A tryptophan in a surface loop stands out on this small protein: large, aromatic and exposed enough for an antibody to close around. The protein is a DUF1922 domain-containing protein from Candidatus Bathyarchaeota archaeon, and the binder is an antibody Fv made of VH and VL. Every structure and every outcome below is a model's prediction; nothing here was measured in a lab.

Target sequence: MFELASFYDVVCPHCGRIYKWCKYDLPIDKCENCGNKLAHEEDGELVWKEDVLVFGVWSNSAQVREVSERIRRKFEHKED

Starting design, VH then VL: VH: EVQLQQSGPELVKPGASVKISCKASGYTRKYYFMNWMKQSPEKSLEWIGEIDMEDGETTDNQKFKAKATLTVDKSSSTAYMQLKSLTSEDSAVYYCARNPLEYWGQGTSVTVSS VL: DIVLTQSPASLAVSLGQRATISCRASESLRDDGINYLQWYQQKPGQPPKVLIYAASKLVSGVPARFSGSGSGTDFSLNIHPVEEDDIAMYFCQQGSDLTATFGGGTKLEIK

Predicted structure:
């Protein structure tokens, strides 16, 4: 099985903020928009939290925006 | 090690329905999407749609919206695709594929014969 | 939907020579500096495996004799030198639009 890309698009699961060109091994600690943690410490190193959305080679910019918008609606606590 | 295990081959009559399963196991992130693809013998791969494994929301290829219904059982990490009103044009190998990291299932052959 | 047109449909190449496969998109696949175009290899009885992402970036573990090029609407996959293990179907795939689409495929054979 081939390894996938070294760069990913990431969406904050709490507020939907999009981070492009992230590296899997260089996590962002806190979301700049909502302040929630996106990483936690394991053995003295930051690793992405399991609830962070990571988009690989299959995903596209439109898909990332669609997922981000769905999360933003939930963050605002509205269905319509 | 991520694995996607699909249900076995299906041989069915025209007009019937089938439901294909795709069970994810191994190292799995909490939030991910399952994609479904169709590959017929003389056609390329066609993307059917994807489903959010957490909340069951789908993004569907309009071409397949009347043919395929995607669902998920979150507790068992299993995605399902139901194909209805089968015709010979639906005979194909169907794959599930996980996003991110893009792992593919082994494929499920569906054969529709009269 | 974005249409991907591959050519040729089949290609026979001698061992050690160059194989070139073309993929043309009906719309630009470039968004935010990234060309959302992947290349897959599929051997008989197996699911597709990704070789190249973002038009030109080699997936880890894929031999360096595979390379991708192009931008916007015109893309190519090159295999040089062709080896026996390269007998397969090859597909391009776009991830620029919400509806993912694939090229029609190219069958590579050794002559």
């Amino acid at each position: 099985m081939f390894e996938l890309a070294s760069f990913y698009d990431v969406v904050c699961p709490h507020c939907g903020r999009i981070y492009k060109w992230c590296k899997y091994d260089l996590p962002i600690d806190k979301c700049e928009n909502c302040g929630n943690k996106l990483a936690h410490e394991e053995d003295g190193e930051l690793v992405w939290k399991e609830d962070v959305l990571v988009f690989g080679v299959w995903s596209n910019s439109a898909q990332v925006r669609e997922v981000s918008e769905r999360i933003r609606r939930k963050f605002e606590h509205k269905e319509d | 090690e991520v694995q996607l295990q699909q249900s076995g081959p299906e041989l069915v009559k025209p007009g019937a329905s089938v439901k294909i399963s795709c069970k994810a196991s191994g190292y799995t992130r909490k939030y991910y999407f399952m994609n479904w693809m169709k590959q017929s013998p003389e056609k390329s791969l066609e993307w059917i749609g994807e489903i959010d494994m957490e909340d069951g929301e789908t993004t569907d290829n309009q071409k397949f919206k009347a043919k395929a219904t995607l669902t998920v059982d979150k507790s068992s990490s299993t995605a399902y695709m139901q194909l209805k009103s089968l015709t010979s044009e639906d005979s194909a190998v169907y794959y599930c594929a996980r996003n991110p990291l893009e792992y593919w299932g082994q494929g499920t052959s569906v054969t529709v014969s009269s | 939907d974005i249409v991907l047109t591959q050519s040729p449909a089949s290609l026979a190449v001698s061992l050690g020579q160059r194989a070139t496969i073309s993929c043309r998109a009906s719309e630009s696949l470039r968004d935010d500096g990234i060309n959302y175009l992947q290349w897959y290899q599929q051997k008989p009885g197996q699911p597709p495996k990704v070789l190249i992402y973002a038009a030109s970036k080699l997936v880890s573990g894929v031999p360096a004799r595979f390379s991708g090029s192009g931008s916007g609407t015109d893309f190519s996959l090159n295999i040089h030198p062709v080896e026996e293990d390269d007998i397969a179907m090859y597909f391009c795939q776009q991830g620029s639009d919400l509806t993912a689409t694939f090229g029609g495929g190219t069958k590579l054979e050794i002559k």

That tryptophan is W58. In the starting design, VH N35 and E102 pack against it. Around it lie a greasy patch (L53, V54, F55, V67), an acidic pair (E50 and D51) and a helix carrying Q63, E66, R70 and K74. VH covers most of the patch, the acidic pair and the far end of the helix, while VL covers the near end, around S61, and W21. Residues are numbered sequentially along each chain. Each step edits the running best, which at first is the starting design.

## Step 1: VH N99P

N99 sits in CDR-H3, where its side chain hydrogen-bonds to the target's S59. The replacement puts a proline there. Would the N99P variant bind the target better or worse than the running best?

Prediction: worse than the running best, which stays as it was. The model settles on no reliable placement for this variant, so its new contacts can't be read. A likely reason is that proline's side chain has no polar group to replace the asparagine's hydrogen bond.

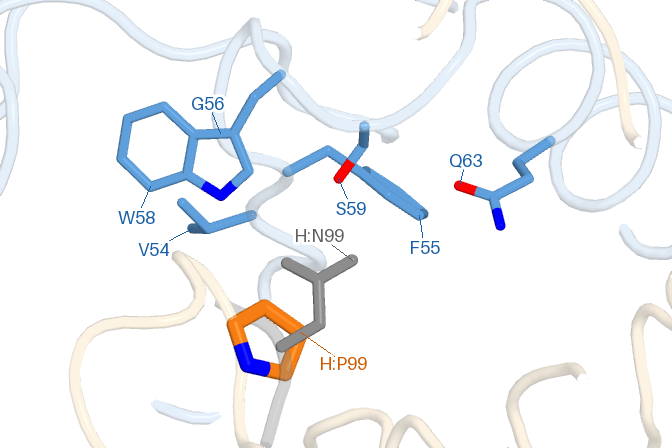
VH N99P, with the old side chain in gray, the new one in orange and target residues V54, F55, G56, W58, S59 and Q63 in blue. These views use one predicted model apiece and draw its polar contacts as dashes; the description keeps to bonds found in a majority of the models.

## Step 2: VH F33L, N99L and P100A

Three VH replacements arrive together. F33, in CDR-H1, packs on the target's F55 and V67. N99 bonds to S59, as before, and its CDR-H3 neighbor P100 packs on V54 and F55. Will the target be bound less tightly after F33L, N99L and P100A?

Prediction: yes, less tightly, so none is kept. Again there is no trustworthy pose to inspect. Leucine, like proline, can't make the asparagine's side-chain hydrogen bond, which may contribute, but the three changes can't be separated.

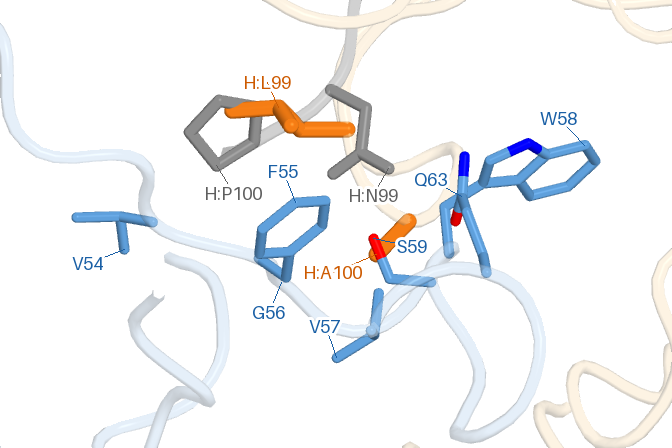
VH P100A and N99L laid onto the earlier design's pose, near target residues V54, F55, G56, V57, W58, S59 and Q63.

## Step 3: VH Y31R and T59I, VL D97N

VH Y31, in CDR-H1, packs on the target's P13, D51 and L53. VH T59, in CDR-H2, has no steady contact. VL D97, in CDR-L3, makes a hydrogen bond to N60 through its own backbone. Is the interaction with the target likely to be reinforced by Y31R, T59I and D97N?

Prediction: yes, strongly reinforced. All three carry forward. R31 keeps only L53, N97 keeps the backbone bond, and I59 now packs on Q63 and E66. Nearby, VH T58 gains a backbone hydrogen bond to R70, while VH E50 loses its contacts with Q63. The larger, greasier isoleucine may help by covering more of the helix, though no single replacement can claim the gain.

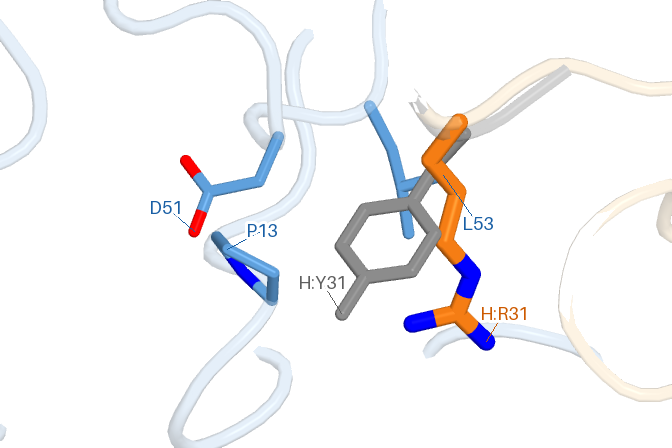
VH Y31R, with target residues P13, D51 and L53.

## Step 4: VH E50H

E50, in CDR-H2, now only grazes the target's Q63. The replacement is a histidine. Is E50H a gain-of-affinity substitution?

Prediction: yes, affinity improves, and H50 joins the running best. The histidine hydrogen-bonds to Q63, at the cost of a salt bridge between VH D55 and the target's K74. The new polar contact with Q63 is the probable source of the gain.

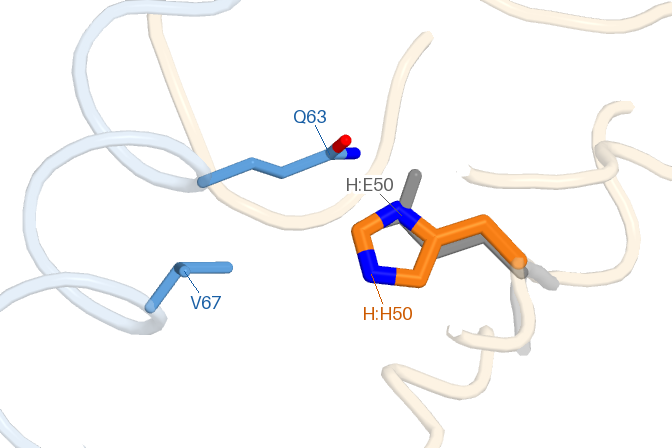
VH E50H, with target residues Q63 and V67.

## Step 5: VH F33Y

F33 now packs on L53, F55 and V67, all hydrophobic. Tyrosine keeps the ring and adds a hydroxyl. Following F33Y, how does the binder compare with the running best in its binding to the target?

Prediction: it binds far worse, so F33 stays. Y33 touches the same three residues, and VH D55 even regains its salt bridge with K74. On the VL side, D31 loses its packing on S61 and Y36 its hydrogen bond to D9. The contacts don't fully account for so large a drop; a polar hydroxyl placed among greasy neighbors is one possible reason.

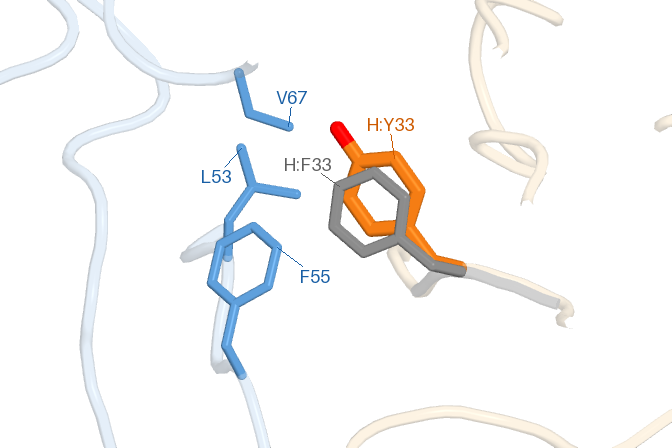
VH F33Y, with target residues L53, F55 and V67.

## Step 6: VH I59D, VL S60Y and G95S

VH I59 packs on the target's Q63 and E66. VL S60, in CDR-L2, pairs backbone to backbone with L4 and packs on it. VL G95, in CDR-L3, pairs the same way with S61. Would the I59D, S60Y and G95S variant bind the target better or worse than the running best?

Prediction: far worse, and all three are dropped. D59 gains a salt bridge with R70 but sits close to E66, which carries the same charge. Y60 merely brushes E3 and L4. S95 swaps its pairing with S61 for bonds to V57 and N60 and packing on W58. Repulsion between D59 and E66 may be part of the loss, but the changes came as a group.

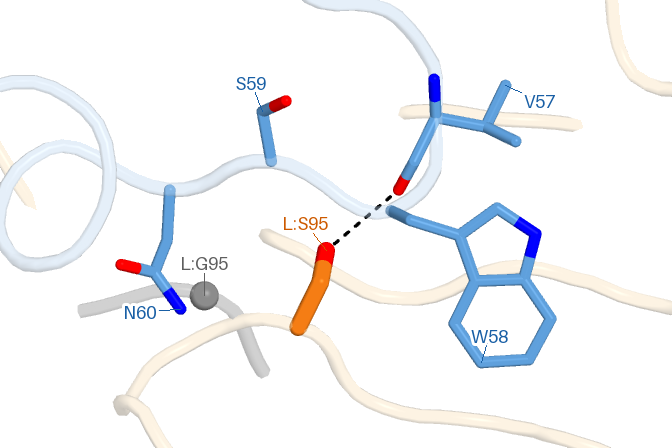
VL G95S, with target residues V57, W58, S59 and N60.

## Step 7: VH R31K and L101V, VL S60R

VH R31 packs on D51 and L53, VH L101 (CDR-H3) packs on E3, and VL S60 holds L4 as described above. Will the target be bound less tightly after R31K, L101V and S60R?

Prediction: yes, less tightly; the running best is unchanged. K31 keeps L53 but not D51, V101 has no steady contact, and R60 still packs on L4 without the backbone pairing. VH E57 gains salt bridges with R70 and K74, evidently not enough to compensate. Valine's smaller side chain may explain the lost contact at 101, but the blame can't be divided among the three.

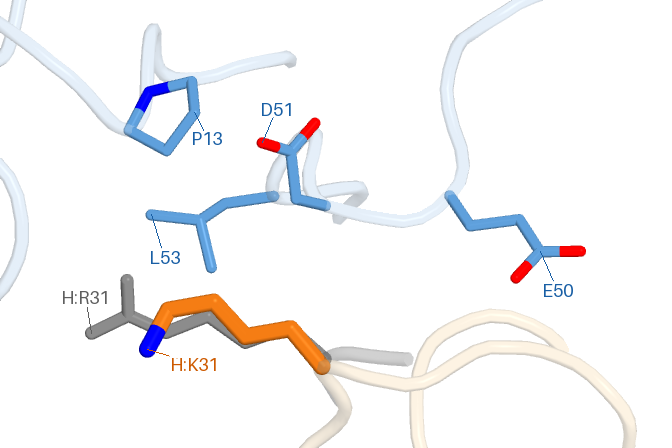
VH R31K, with target residues P13, E50, D51 and L53.

## Step 8: VH R31L

The same arginine is tested alone, next to the acidic E50 and D51. Leucine is similar in bulk to part of its chain, but uncharged. Is the interaction with the target likely to be reinforced by R31L?

Prediction: no, badly undermined, and R31 remains. L31 finds no steady contact at all, although VH K30 now packs on D51 and VH D55 bridges to K74. The likely reason is the loss of a positive charge beside two acidic residues.

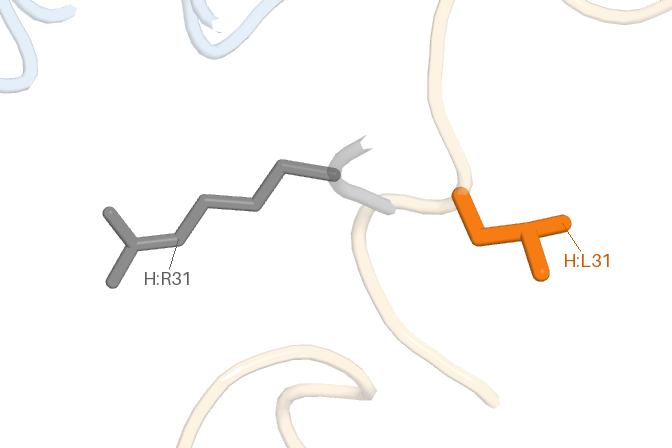
VH R31L, with the old binder laid onto the new pose and no target residue close enough to be drawn.

## Step 9: VH R29S and P100A, VL L98F

VH R29, in CDR-H1, uses its side chain to hydrogen-bond to the backbone of K49 and V52, and packs on E50. VH P100 packs on V54. VL L98, in CDR-L3, packs on A62, Q63 and E66 and makes a backbone hydrogen bond to Q63. Are R29S, P100A and L98F together a gain-of-affinity substitution?

Prediction: no, they reduce affinity by a wide margin, and none is kept. S29 only skims E50, A100 shifts to G56 and W58, and F98 preserves every contact of the leucine. Serine is short and uncharged, a poor stand-in for arginine beside E50, so R29S is a suspect, though not an isolated one.

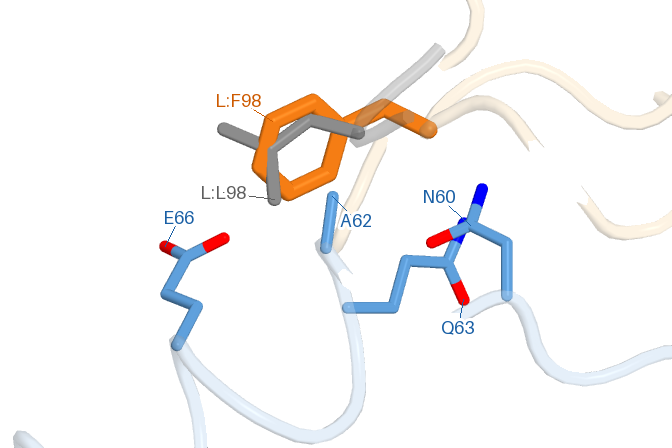
VL L98F, with target residues N60, A62, Q63 and E66.

## Step 10: VL Y36M

Y36, in CDR-L1, hydrogen-bonds to the target's D9 and K20 and packs on S59 and S61. Methionine is flexible and greasy. Following Y36M, how does the binder compare with the running best in its binding to the target?

Prediction: it binds worse, so Y36 stays. M36 has only glancing contact with V57, S59 and S61. Methionine has no hydroxyl to hydrogen-bond with D9 and K20, which probably explains the loss.

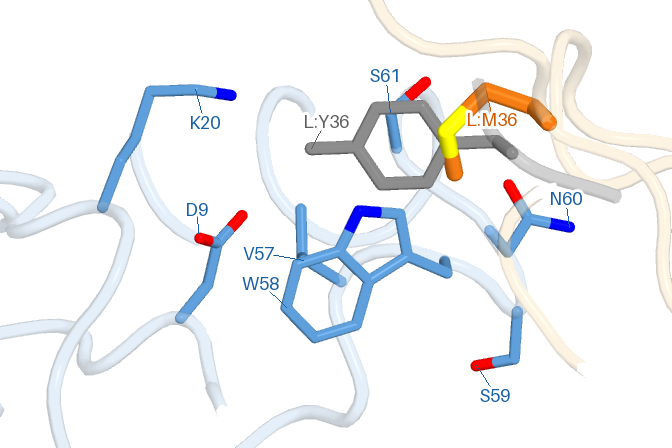
VL Y36M, with target residues D9, K20, V57, W58, S59, N60 and S61.

## Step 11: VL Q94H

Q94, in CDR-L3, lies at the edge of the interface and just reaches N60. Would the Q94H variant bind the target better or worse than the running best?

Prediction: worse, and Q94 is retained. H94 has no steady contact with the target. So little was touched beforehand that the contacts offer no real explanation.

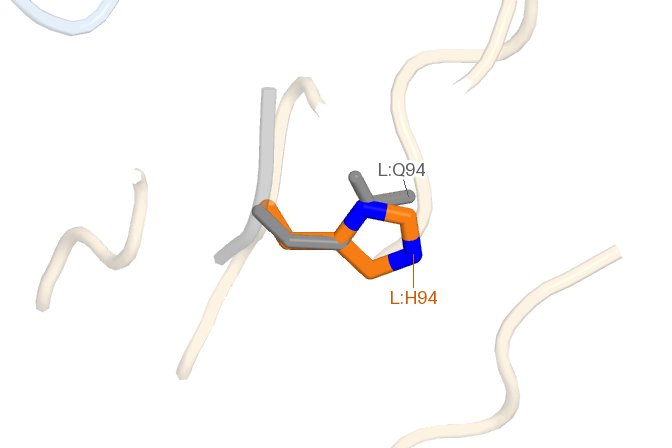
VL Q94H, with no target residue close enough to be drawn.

## Step 12: VH R29F

Here R29 changes alone, from a charged side chain bonded to the backbone of K49 and V52 to an aromatic one. Will the target be bound less tightly after R29F?

Prediction: yes, less tightly, and the arginine stays. F29 makes no steady contact. VH T28 and K30 pick up packing on E50 and D51, but VH F33 and R31 both lose L53. Phenylalanine can offer neither the hydrogen bonds nor the positive charge, a likely reason for the drop.

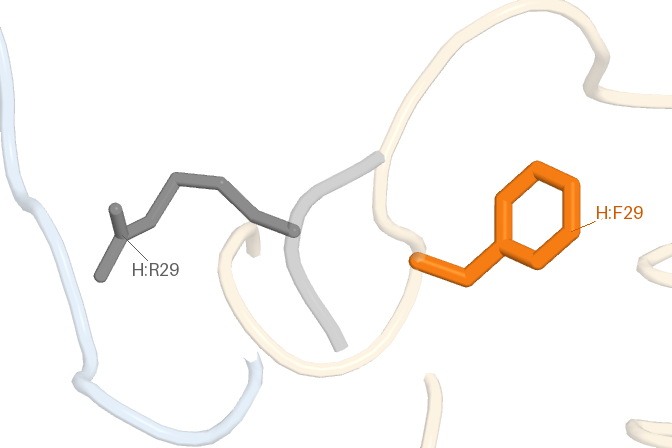
VH R29F, with the old binder laid onto the new pose and no target residue close enough to be drawn.

## Step 13: VH D52E

D52, in CDR-H2, has no steady contact in the running best. Glutamate keeps its charge on a longer side chain. Is the interaction with the target likely to be reinforced by D52E?

Prediction: yes, likely reinforced, and E52 carries forward. E52 itself only grazes L53. The clearer changes are elsewhere: VH E57 forms salt bridges with R70 and K74, and VH L101 packs on L4. Any benefit therefore seems indirect, and the contacts don't show how it arises.

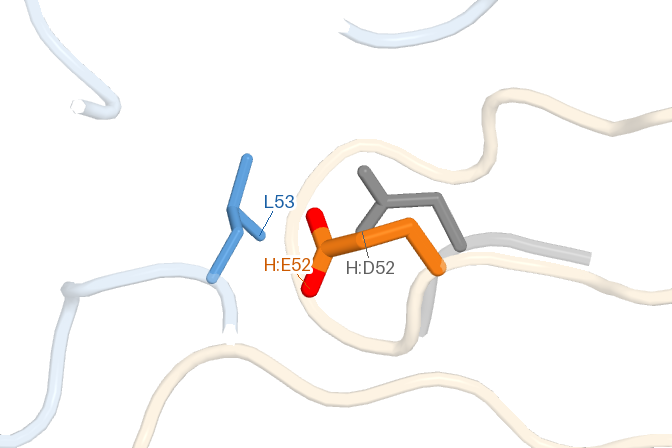
VH D52E, with target residue L53.

## Step 14: VH N99P

The replacement from step 1 returns in a changed background. N99 now packs on F55 and W58, and its side chain hydrogen-bonds to the backbone of G56 and W58. Is N99P a gain-of-affinity substitution here?

Prediction: no, it reduces affinity sharply, and N99 stays. This time the pose is readable: P99 still packs on W58 but loses F55 and both hydrogen bonds. As before, the missing polar side chain is the likeliest reason.

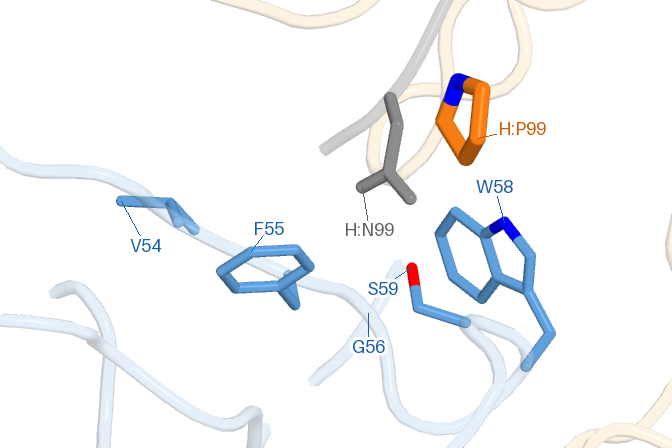
VH N99P, with target residues V54, F55, G56, W58 and S59.

## Step 15: VH R31A

R31 pairs with E50 through its backbone and packs on D51 and L53. Alanine removes most of the side chain. Following R31A, how does the binder compare with the running best in its binding to the target?

Prediction: it binds worse, so R31 remains. A31 keeps the pairing and the packing, but VH E57 loses its salt bridge with R70, and backbone hydrogen bonds from VH T58 and VL G95 disappear. The lost positive charge near E50 and D51 is a plausible reason.

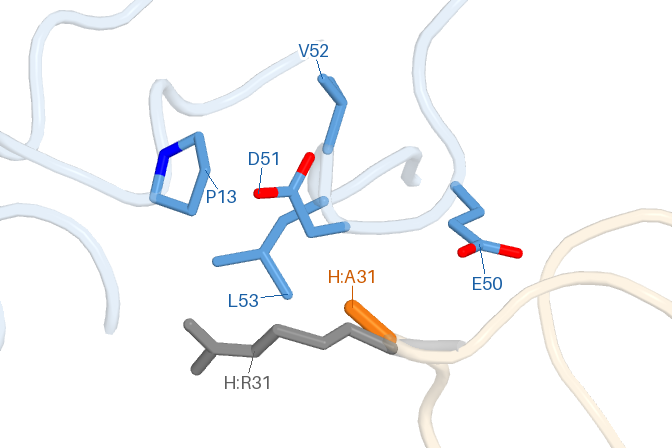
VH R31A, with target residues P13, E50, D51, V52 and L53.

## The final design

The overall best is the design from step 13. It carries VH Y31R, E50H, D52E and T59I, plus VL D97N, and is predicted to bind far better than the start.

Final design, VH then VL: VH: EVQLQQSGPELVKPGASVKISCKASGYTRKRYFMNWMKQSPEKSLEWIGHIEMEDGETIDNQKFKAKATLTVDKSSSTAYMQLKSLTSEDSAVYYCARNPLEYWGQGTSVTVSS VL: DIVLTQSPASLAVSLGQRATISCRASESLRDDGINYLQWYQQKPGQPPKVLIYAASKLVSGVPARFSGSGSGTDFSLNIHPVEEDDIAMYFCQQGSNLTATFGGGTKLEIK

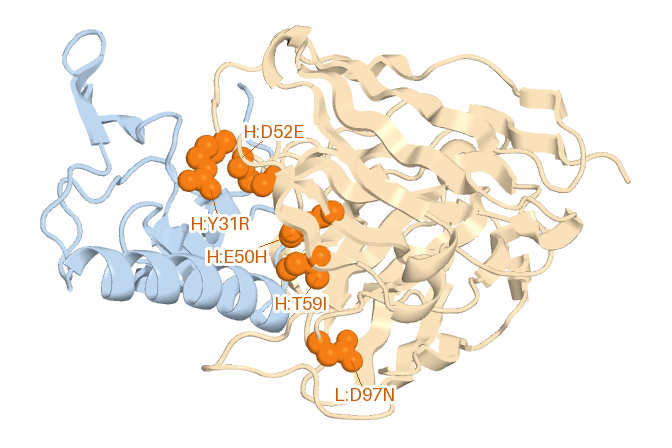
The whole final complex, with the target in pale blue, the binder in pale orange and the side chains that differ from the start as orange spheres.

## What this target wants from a binder

Beside the acidic E50 and D51, the predictions favor arginine at VH 29 and 31. Uncharged replacements lose at both positions, and lysine at 31 lost too, though only in company. Against L53, F55 and V67, they favor phenylalanine at VH 33; even an added hydroxyl is costly.

Around W58, they favor asparagine at VH 99, whose polar side chain can bond to the neighboring loop. Proline failed there twice. Along the helix, histidine at VH 50 suits Q63. Isoleucine at 59 looks suitable beside Q63 and E66, and an acid there looks risky, but both were tested only in groups. Glutamate at VH 52 is favored for reasons the contacts leave unclear.

On VL, the predictions favor tyrosine at 36, where it can both pack and hydrogen-bond with D9 and K20. Changes at VL 60, 95 and 98 appeared only in losing groups, so leaving them alone is the cautious choice, not a proven rule. Above all, avoid trading a charged or polar side chain that already bonds to the target for a greasy one of similar size.